Scientist: The target is a bacterial rubrerythrin: MANTKENLEVAFSGESGAYQKYSAFAKQAEKDGFKNIAKLFRTTAEAERIHAEGHLKAMDKIGSTLENLEAAIGGETYEFEDMYPPMYEQAVADGHKAKKMFGWAIEAEKVHAELYKKALKAVKEGKDIDEVGIYLCPLCGYIEIGFPENNCPICGVKPAGFVQI

The starting design is a 78-residue minibinder: QTVEEKFREANRRLQAALAVPRQAVERQLSDNAGRMSEAEKARLRQQLGRVERALIRPVIDYNRDLLLAEQDAEEANQ

This is the structural model for those sequences.
């Protein structure tokens, strides 16, 4: 029997997934020439995001920035150490195309954890991180603080392909 | 136009587009600092974040699609 705390976890996860799925459906509807259906998908995706935010608030898991950085480091570390490696191995054994993104996610999340550790150190010193630009590899999710001088170390994307946030 | 030229143009346009709402919010916070609560400042920054995401996401998608197409062409050439 599930309690409200367990139900919030399931609902938050389901609504967050629906948000991404309906966003992708909107893109497809636009390509297919159904602009109003695309708008409907974008609108329902936003509704799911609103629900997910409400559930997250009810879970009482948004703390101070220091606490949130610790949670993010733990989450990224769990994902690249424990969650993704067996998923990746299974996808390789299956010959499944998912192995590429699973492998990229493992490596990208190691990088995310290290960036969050640097941010945690700054916050413990009462500081923000330096404002030097944050650059995202749009293919694999690699992130670099400051302009990348070399190709993405995970997927090889040239510096020009990164998106400055 | 090369793929690299497309990336540079897309990134240039993105930075120009982001500068407008970023500067507007910075000016509003600076001009009204003594008249705004911390909650009001946070709301304004949240509104900026929504605008930024709407501007950034299409460029991420555009660059990714170009990169995937480039990879497909390179694999076909092997």
């Amino acid at each position: 029997m599930a309690n409200t705390k367990e139900n919030l976890e399931v609902a938050f996860s389901g609504e967050s997934g629906a948000y991404q799925k309906y966003s992708a459906f909107a893109k497809q509807a636009e390509k297919d020439g159904f602009k109003n259906i695309a708008k409907l998908f974008r609108t329902t995706a936003e509704a799911e995001r609103i629900h997910a935010e409400g559930h997250l608030k009810a879970m009482d898991k948004i703390g101070s920035t220091l606490e949130n950085l610790e949670a993010a480091i733990g989450g990224e570390t769990y994902e690249f150490e424990d969650m993704y490696p067996p998923m990746y191995e299974q996808a390789v054994a299956d010959g499944h195309k998912a192995k590429k993104m699973f492998g990229w996610a493992i490596e990208a999340e190691k990088v995310h954890a290290e960036l969050y550790k640097k941010a945690l150190k700054a916050v413990k010193e009462g500081k923000d991180i330096d404002e030097v630009g944050i650059y995202l590899c749009p293919l694999c999710g690699y992130i670099e603080i400051g302009f990348p001088e070399n190709n993405c170390p995970i997927c090889g994307v040239k510096p020009a392909g990164f998106v400055q946030i | 136009q090369t793929v690299e030229e497309k990336f540079r143009e897309a990134n240039r346009r993105l930075q120009a587009a982001l500068a407008v709402p970023r500067q507007a919010v910075e000016r509003q916070l600076s001009d009204n600092a003594g008249r705004m609560s911390e909650a009001e400042k946070a709301r304004l920054r949240q509104q900026l974040g929504r605008v930024e995401r709407a501007l950034i996401r299409p460029v991420i998608d555009y660059n990714r699609d170009l990169l995937l197409a480039e990879q497909d062409a390179e694999e076909a050439n092997q």

How does it sit?

Colleague: Two helices lie against the target's C-terminal region. The first hydrogen-bonds to the backbone between target Ala160 and Ile165, while the second covers target Leu136, Pro138, Leu139, Val157 and Val163. Nothing here is measured in a lab: structures and outcomes alike are computed. Each variant is compared with the reference, the best design so far.

Scientist: Binder Asn11 hydrogen-bonds to the backbone of target Ala160 and Phe162. Does N11I strengthen the hold?

Colleague: No, predicted binding gets much weaker, and no reliable pose emerges. Isoleucine's side chain cannot hydrogen-bond, so it probably leaves those backbone groups without a partner.

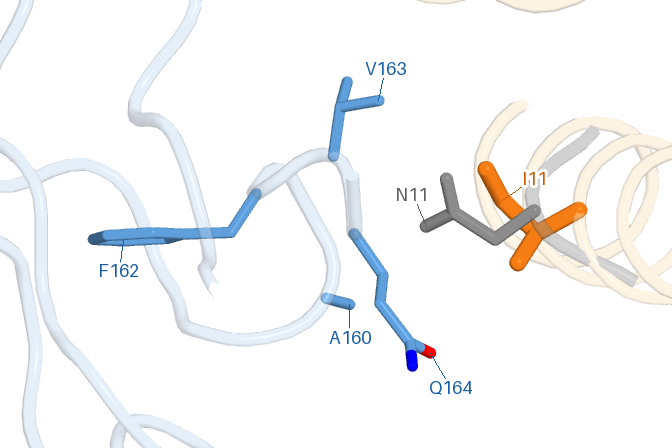
N11I overlaid on the reference pose near target Ala160 and Phe162, with the old side chain gray, the new one orange and target residues blue. Throughout, dashed lines are the polar contacts of just the one model drawn; the text follows the consensus of the predictions, so the two can differ.

Scientist: Binder Arg22 hydrogen-bonds to the backbone of target Ile165. Is R22V a help, a hindrance or neither?

Colleague: A large predicted hindrance, leaving the placement uncertain. Valine presumably lacks the reach and polar tip to engage the end of the target chain.

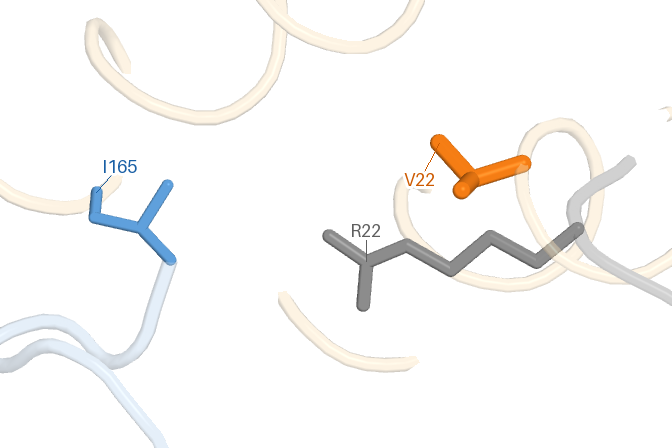
R22V overlaid on the reference pose near target Ile165.

Scientist: Suppose we introduce A42V, where the binder's alanine has no lasting target contact. What happens?

Colleague: Predicted binding improves, and this becomes the reference. Val42 also stays off the target, and binder Arg22 loses its hydrogen bond, so the contacts don't explain the gain.

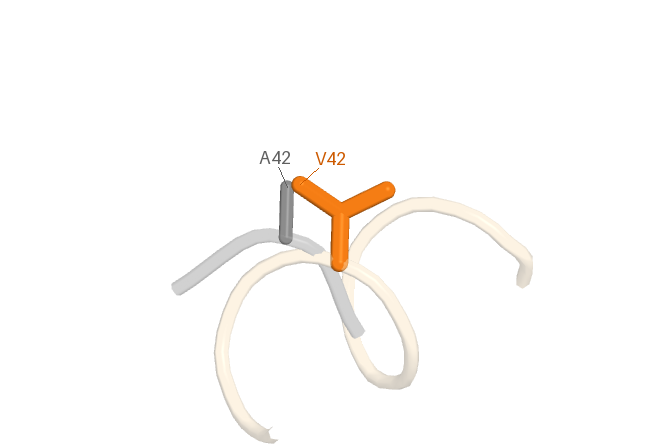
A42V, with no target residue close enough to draw.

Scientist: Binder Gln71 grazes target Lys100, Trp104 and Leu139. Does Q71M tighten binding?

Colleague: Yes, in the prediction, and it is carried forward. Met71 packs against all three. Its flexible, nonpolar side chain probably suits the tryptophan ring, the leucine and the lysine's carbon stem better than an amide does.

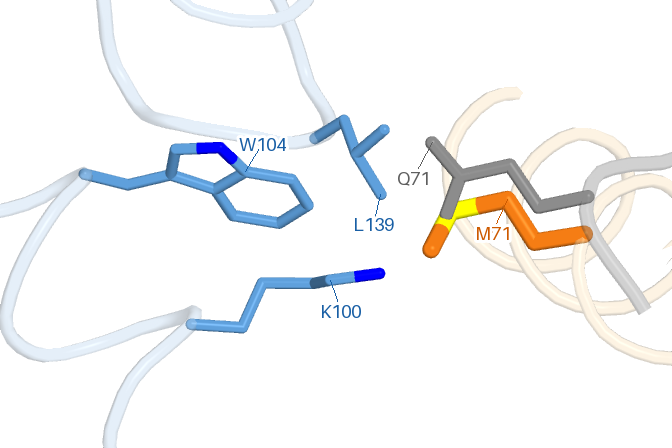
Q71M beside target Lys100, Trp104 and Leu139.

Scientist: What is your verdict on R22S, I56V, R64K and L67I together? Binder Arg22 now brushes target Ile165, and Ile56 packs against it. Binder Arg64 rests on target Pro138 near the like-charged Lys27, and binder Leu67 covers Pro138, Leu139 and Val157.

Colleague: A major predicted hindrance, with no dependable pose. Shortening or reshaping several contact residues may spoil the fit, but none can be blamed individually.

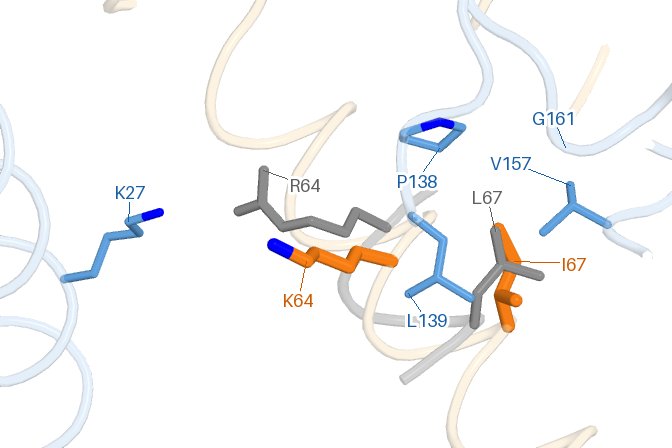
L67I and R64K near target Lys27, Pro138, Leu139 and Val157.

Scientist: Suppose we combine F7Y, R64Q, L67D and L68G. Besides those Arg64 and Leu67 contacts, binder Phe7 lies on target Ala160 and Gly161, and binder Leu68 on Leu139.

Colleague: Binding would probably weaken sharply, and the model cannot settle on a placement. Aspartate puts charge on a nonpolar patch and glycine can loosen a helix, though neither is tested alone.

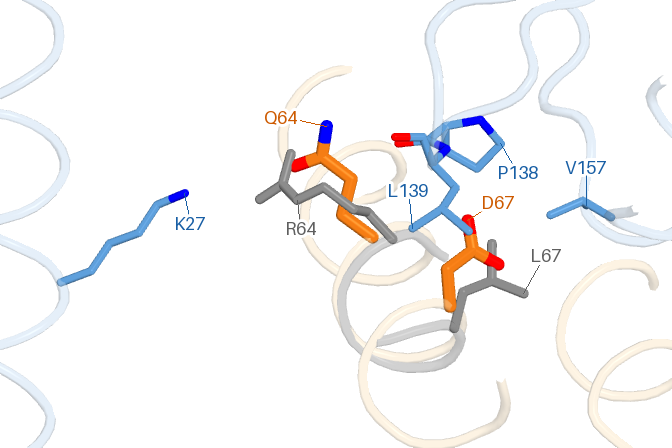
L67D and R64Q overlaid on the reference pose near target Lys27, Pro138, Leu139 and Val157.

Scientist: Binder Arg27 makes no regular contact with the target. Does R27Q strengthen binding?

Colleague: No, predicted binding stays roughly where it was, and the reference stands. Glutamine makes no regular contact either, which may be why it matters little.

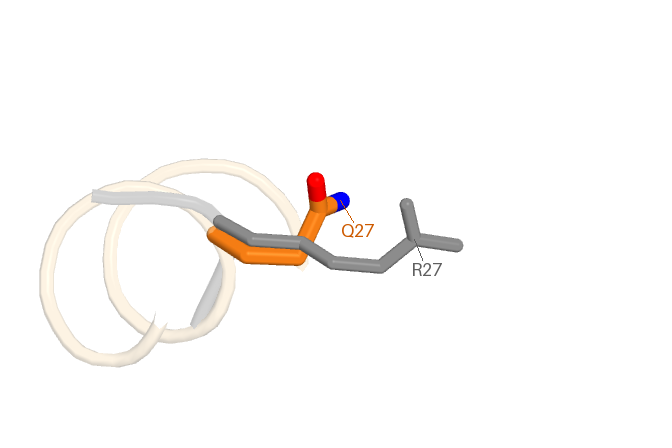
R27Q, with no target residue within drawing range.

Scientist: Do I60F, N63I, D72E and E75D help or hinder? Binder Ile60 packs against target Leu136, Pro138 and Val163. Binder Asn63 touches the latter two and hydrogen-bonds to Gly161's backbone. Binder Asp72 has no stable contact, while Glu75 forms a salt bridge with target Lys100.

Colleague: They greatly hinder predicted binding. Asp75 keeps the salt bridge and Glu72 remains uninvolved, but Ile63 only rests on Gly161, without the hydrogen bond. Binder positions 59, 60 and 63 all lose target Val163. That disruption is a plausible cause, though it cannot be assigned to one substitution.

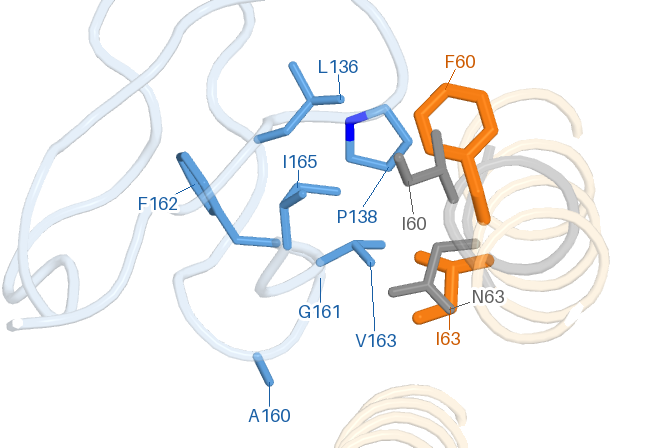
N63I and I60F near target Leu136, Pro138, Gly161 and Val163.

Scientist: What would I56Y, R57L, V59L and L67Y do? Binder Ile56 meets target Ile165, Arg57 skims target Tyr19, Val59 meets target Val163, and Leu67 covers the Pro138 patch.

Colleague: Binding would likely fall steeply, with no trustworthy pose. Three packing residues grow at once, so crowding is a possible reason.

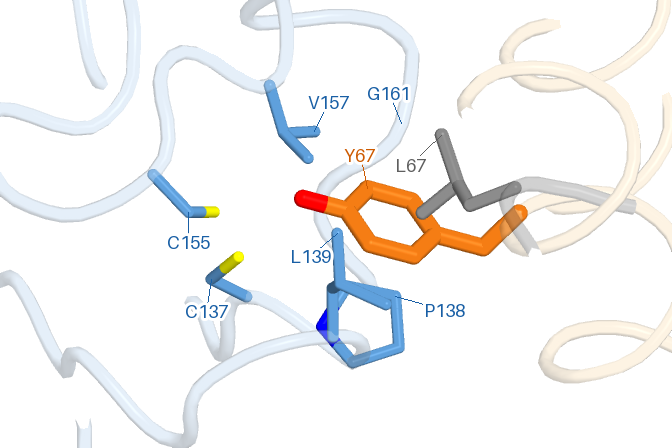
L67Y overlaid on the reference pose near target Pro138, Leu139 and Val157.

Scientist: Do V59D, I60V, L67F and L68K improve the grip? All four binder residues currently pack against the nonpolar surface formed by target Leu136, Pro138, Leu139, Val157 and Val163.

Colleague: No, the predicted grip is far weaker and the pose unresolved. Placing charges against Val163 and Leu139 could be costly, as could the two changes in shape.

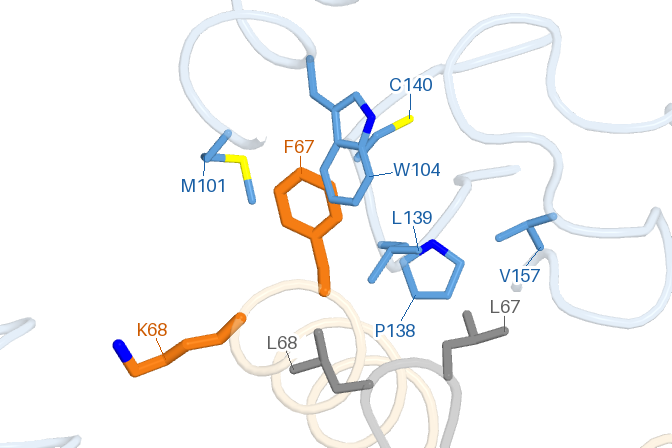
L67F and L68K overlaid on the reference pose near target Trp104, Pro138, Leu139 and Val157.

Scientist: And your verdict on I56R alone, where the binder's isoleucine packs against target Ile165?

Colleague: A severe predicted hindrance, without a convincing pose. A long, charged side chain seems a poor replacement in this contact between two isoleucines.

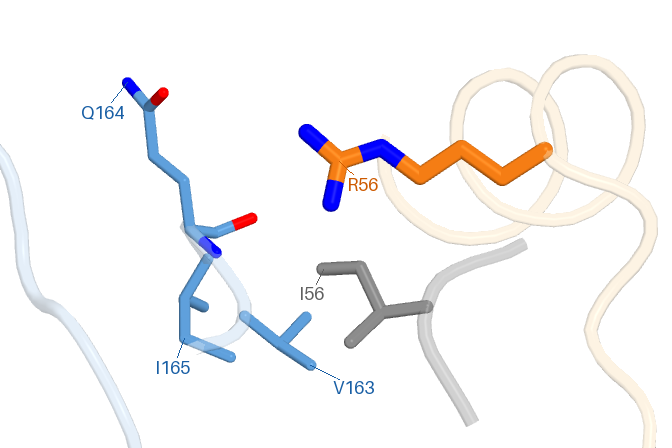
I56R overlaid on the reference pose near target Val163, Gln164 and Ile165.

Scientist: Suppose we make F7M, R27Q, R53E and L68I. Binder Phe7 lies on target Ala160 and Gly161, and binder Leu68 on Leu139. Binder Arg27 and Arg53 lack steady contacts.

Colleague: Binding would likely improve, and all four enter the reference. Met7 keeps the packing, Ile68 only grazes Leu139, and Gln27 and Glu53 stay off the target. Elsewhere, binder Glu4 gains a salt bridge with target Lys158. Binder Arg64 leaves the like-charged target Lys27 and hydrogen-bonds to the backbone of Pro138 and Leu139. These polar contacts may explain the gain, but no single substitution can take credit.

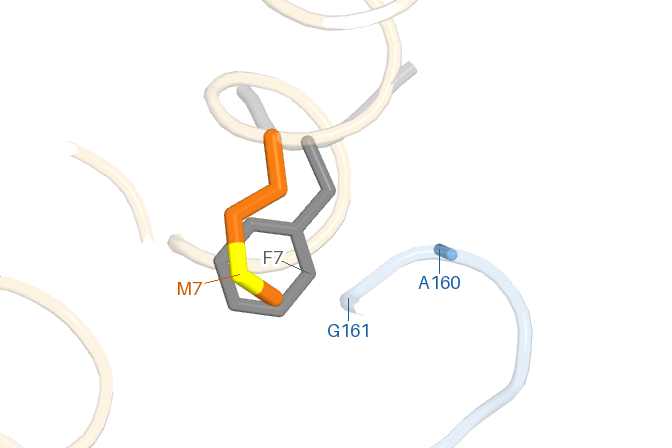
F7M beside target Ala160 and Gly161.

Scientist: Does L67Y by itself strengthen the hold? The binder's leucine covers target Pro138, Leu139 and Val157.

Colleague: No, predicted binding gets weaker. Tyr67 keeps Leu139 and Val157 but loses Pro138. Binder Arg64 gives up its backbone bonds and returns toward target Lys27, while binder Met71 loses Trp104. The ring probably fits less well and displaces its neighbours.

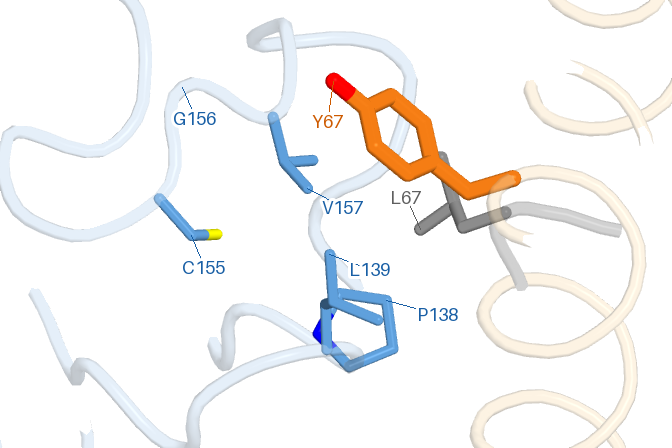
L67Y beside target Pro138, Leu139 and Val157.

Scientist: Binder Met7 rests on target Ala160 and Gly161. Is M7E a help, a hindrance or neither?

Colleague: A predicted hindrance. Glu7 touches Gly161 and hydrogen-bonds to its backbone, but loses Ala160. The binder's Glu4 salt bridge and Arg64 backbone bonds also disappear. Despite the new hydrogen bond, this spot seems to prefer a nonpolar side chain.

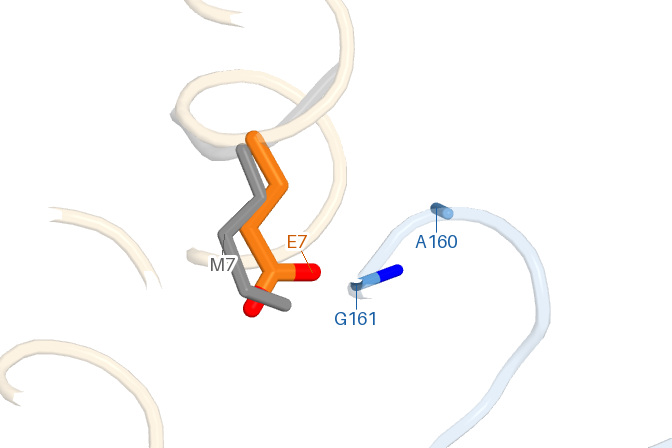
M7E beside target Ala160 and Gly161.

Scientist: What if M7E comes with Q15N, V20A and I68L? Besides Met7's packing, binder Gln15 touches target Gln164 and bonds to its backbone, Val20 has no consistent contact, and Ile68 brushes target Leu139.

Colleague: Binding would probably weaken. Glu7 packs against Ala160 and Gly161, Leu68 regains Leu139, and Ala20 stays clear. The shorter Asn15 hardly reaches Gln164, and Arg64 again loses its backbone bonds. Those losses may matter, though M7E alone is already unfavorable.

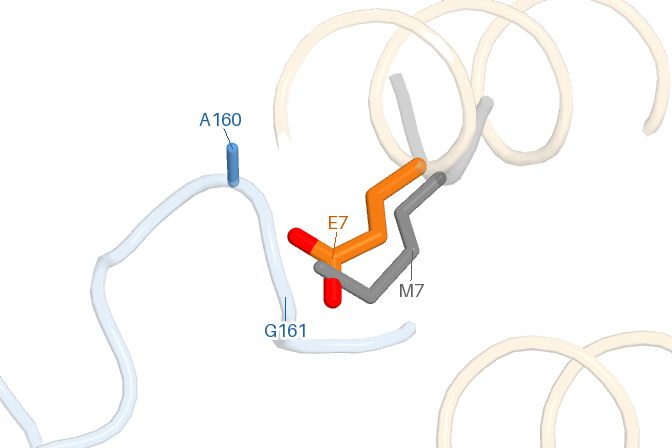
M7E near target Ala160 and Gly161.

Scientist: Which design comes out best?

Colleague: The one carrying F7M, R27Q, A42V, R53E, L68I and Q71M, predicted to bind far better than the start, with a confidently modelled interface: QTVEEKMREANRRLQAALAVPRQAVEQQLSDNAGRMSEAEKVRLRQQLGRVEEALIRPVIDYNRDLLIAEMDAEEANQ

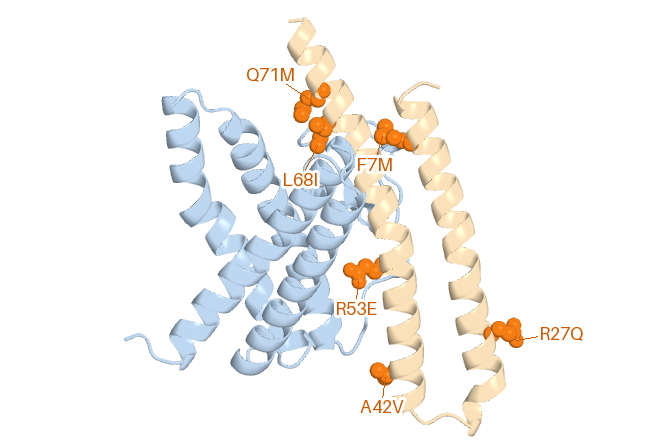
The final complex, with the target pale blue, the binder pale orange and side chains differing from the start as orange spheres.

Scientist: So what does this target want from a binder?

Colleague: The predictions favor polar side chains that reach its exposed backbone: binder Asn11, Gln15, Arg22 and Asn63 along target Ala160 to Ile165, and binder Arg64 at Pro138 and Leu139. Alongside these, they favor moderately sized nonpolar residues: binder Met7 on Ala160, Ile56 on Ile165, Val59 and Ile60 around Val163, Leu67 on the Pro138 patch, and Met71 against Trp104. At the edges, binder Glu4 and Glu75 pair with target Lys158 and Lys100.

Single substitutions argue against replacing Asn11 or Arg22 with branched nonpolar residues, putting glutamate at 7 or arginine at 56, or enlarging Leu67 to tyrosine. Preferences at 15, 59, 60, 63 and 64 are less certain, because those positions change only in combination.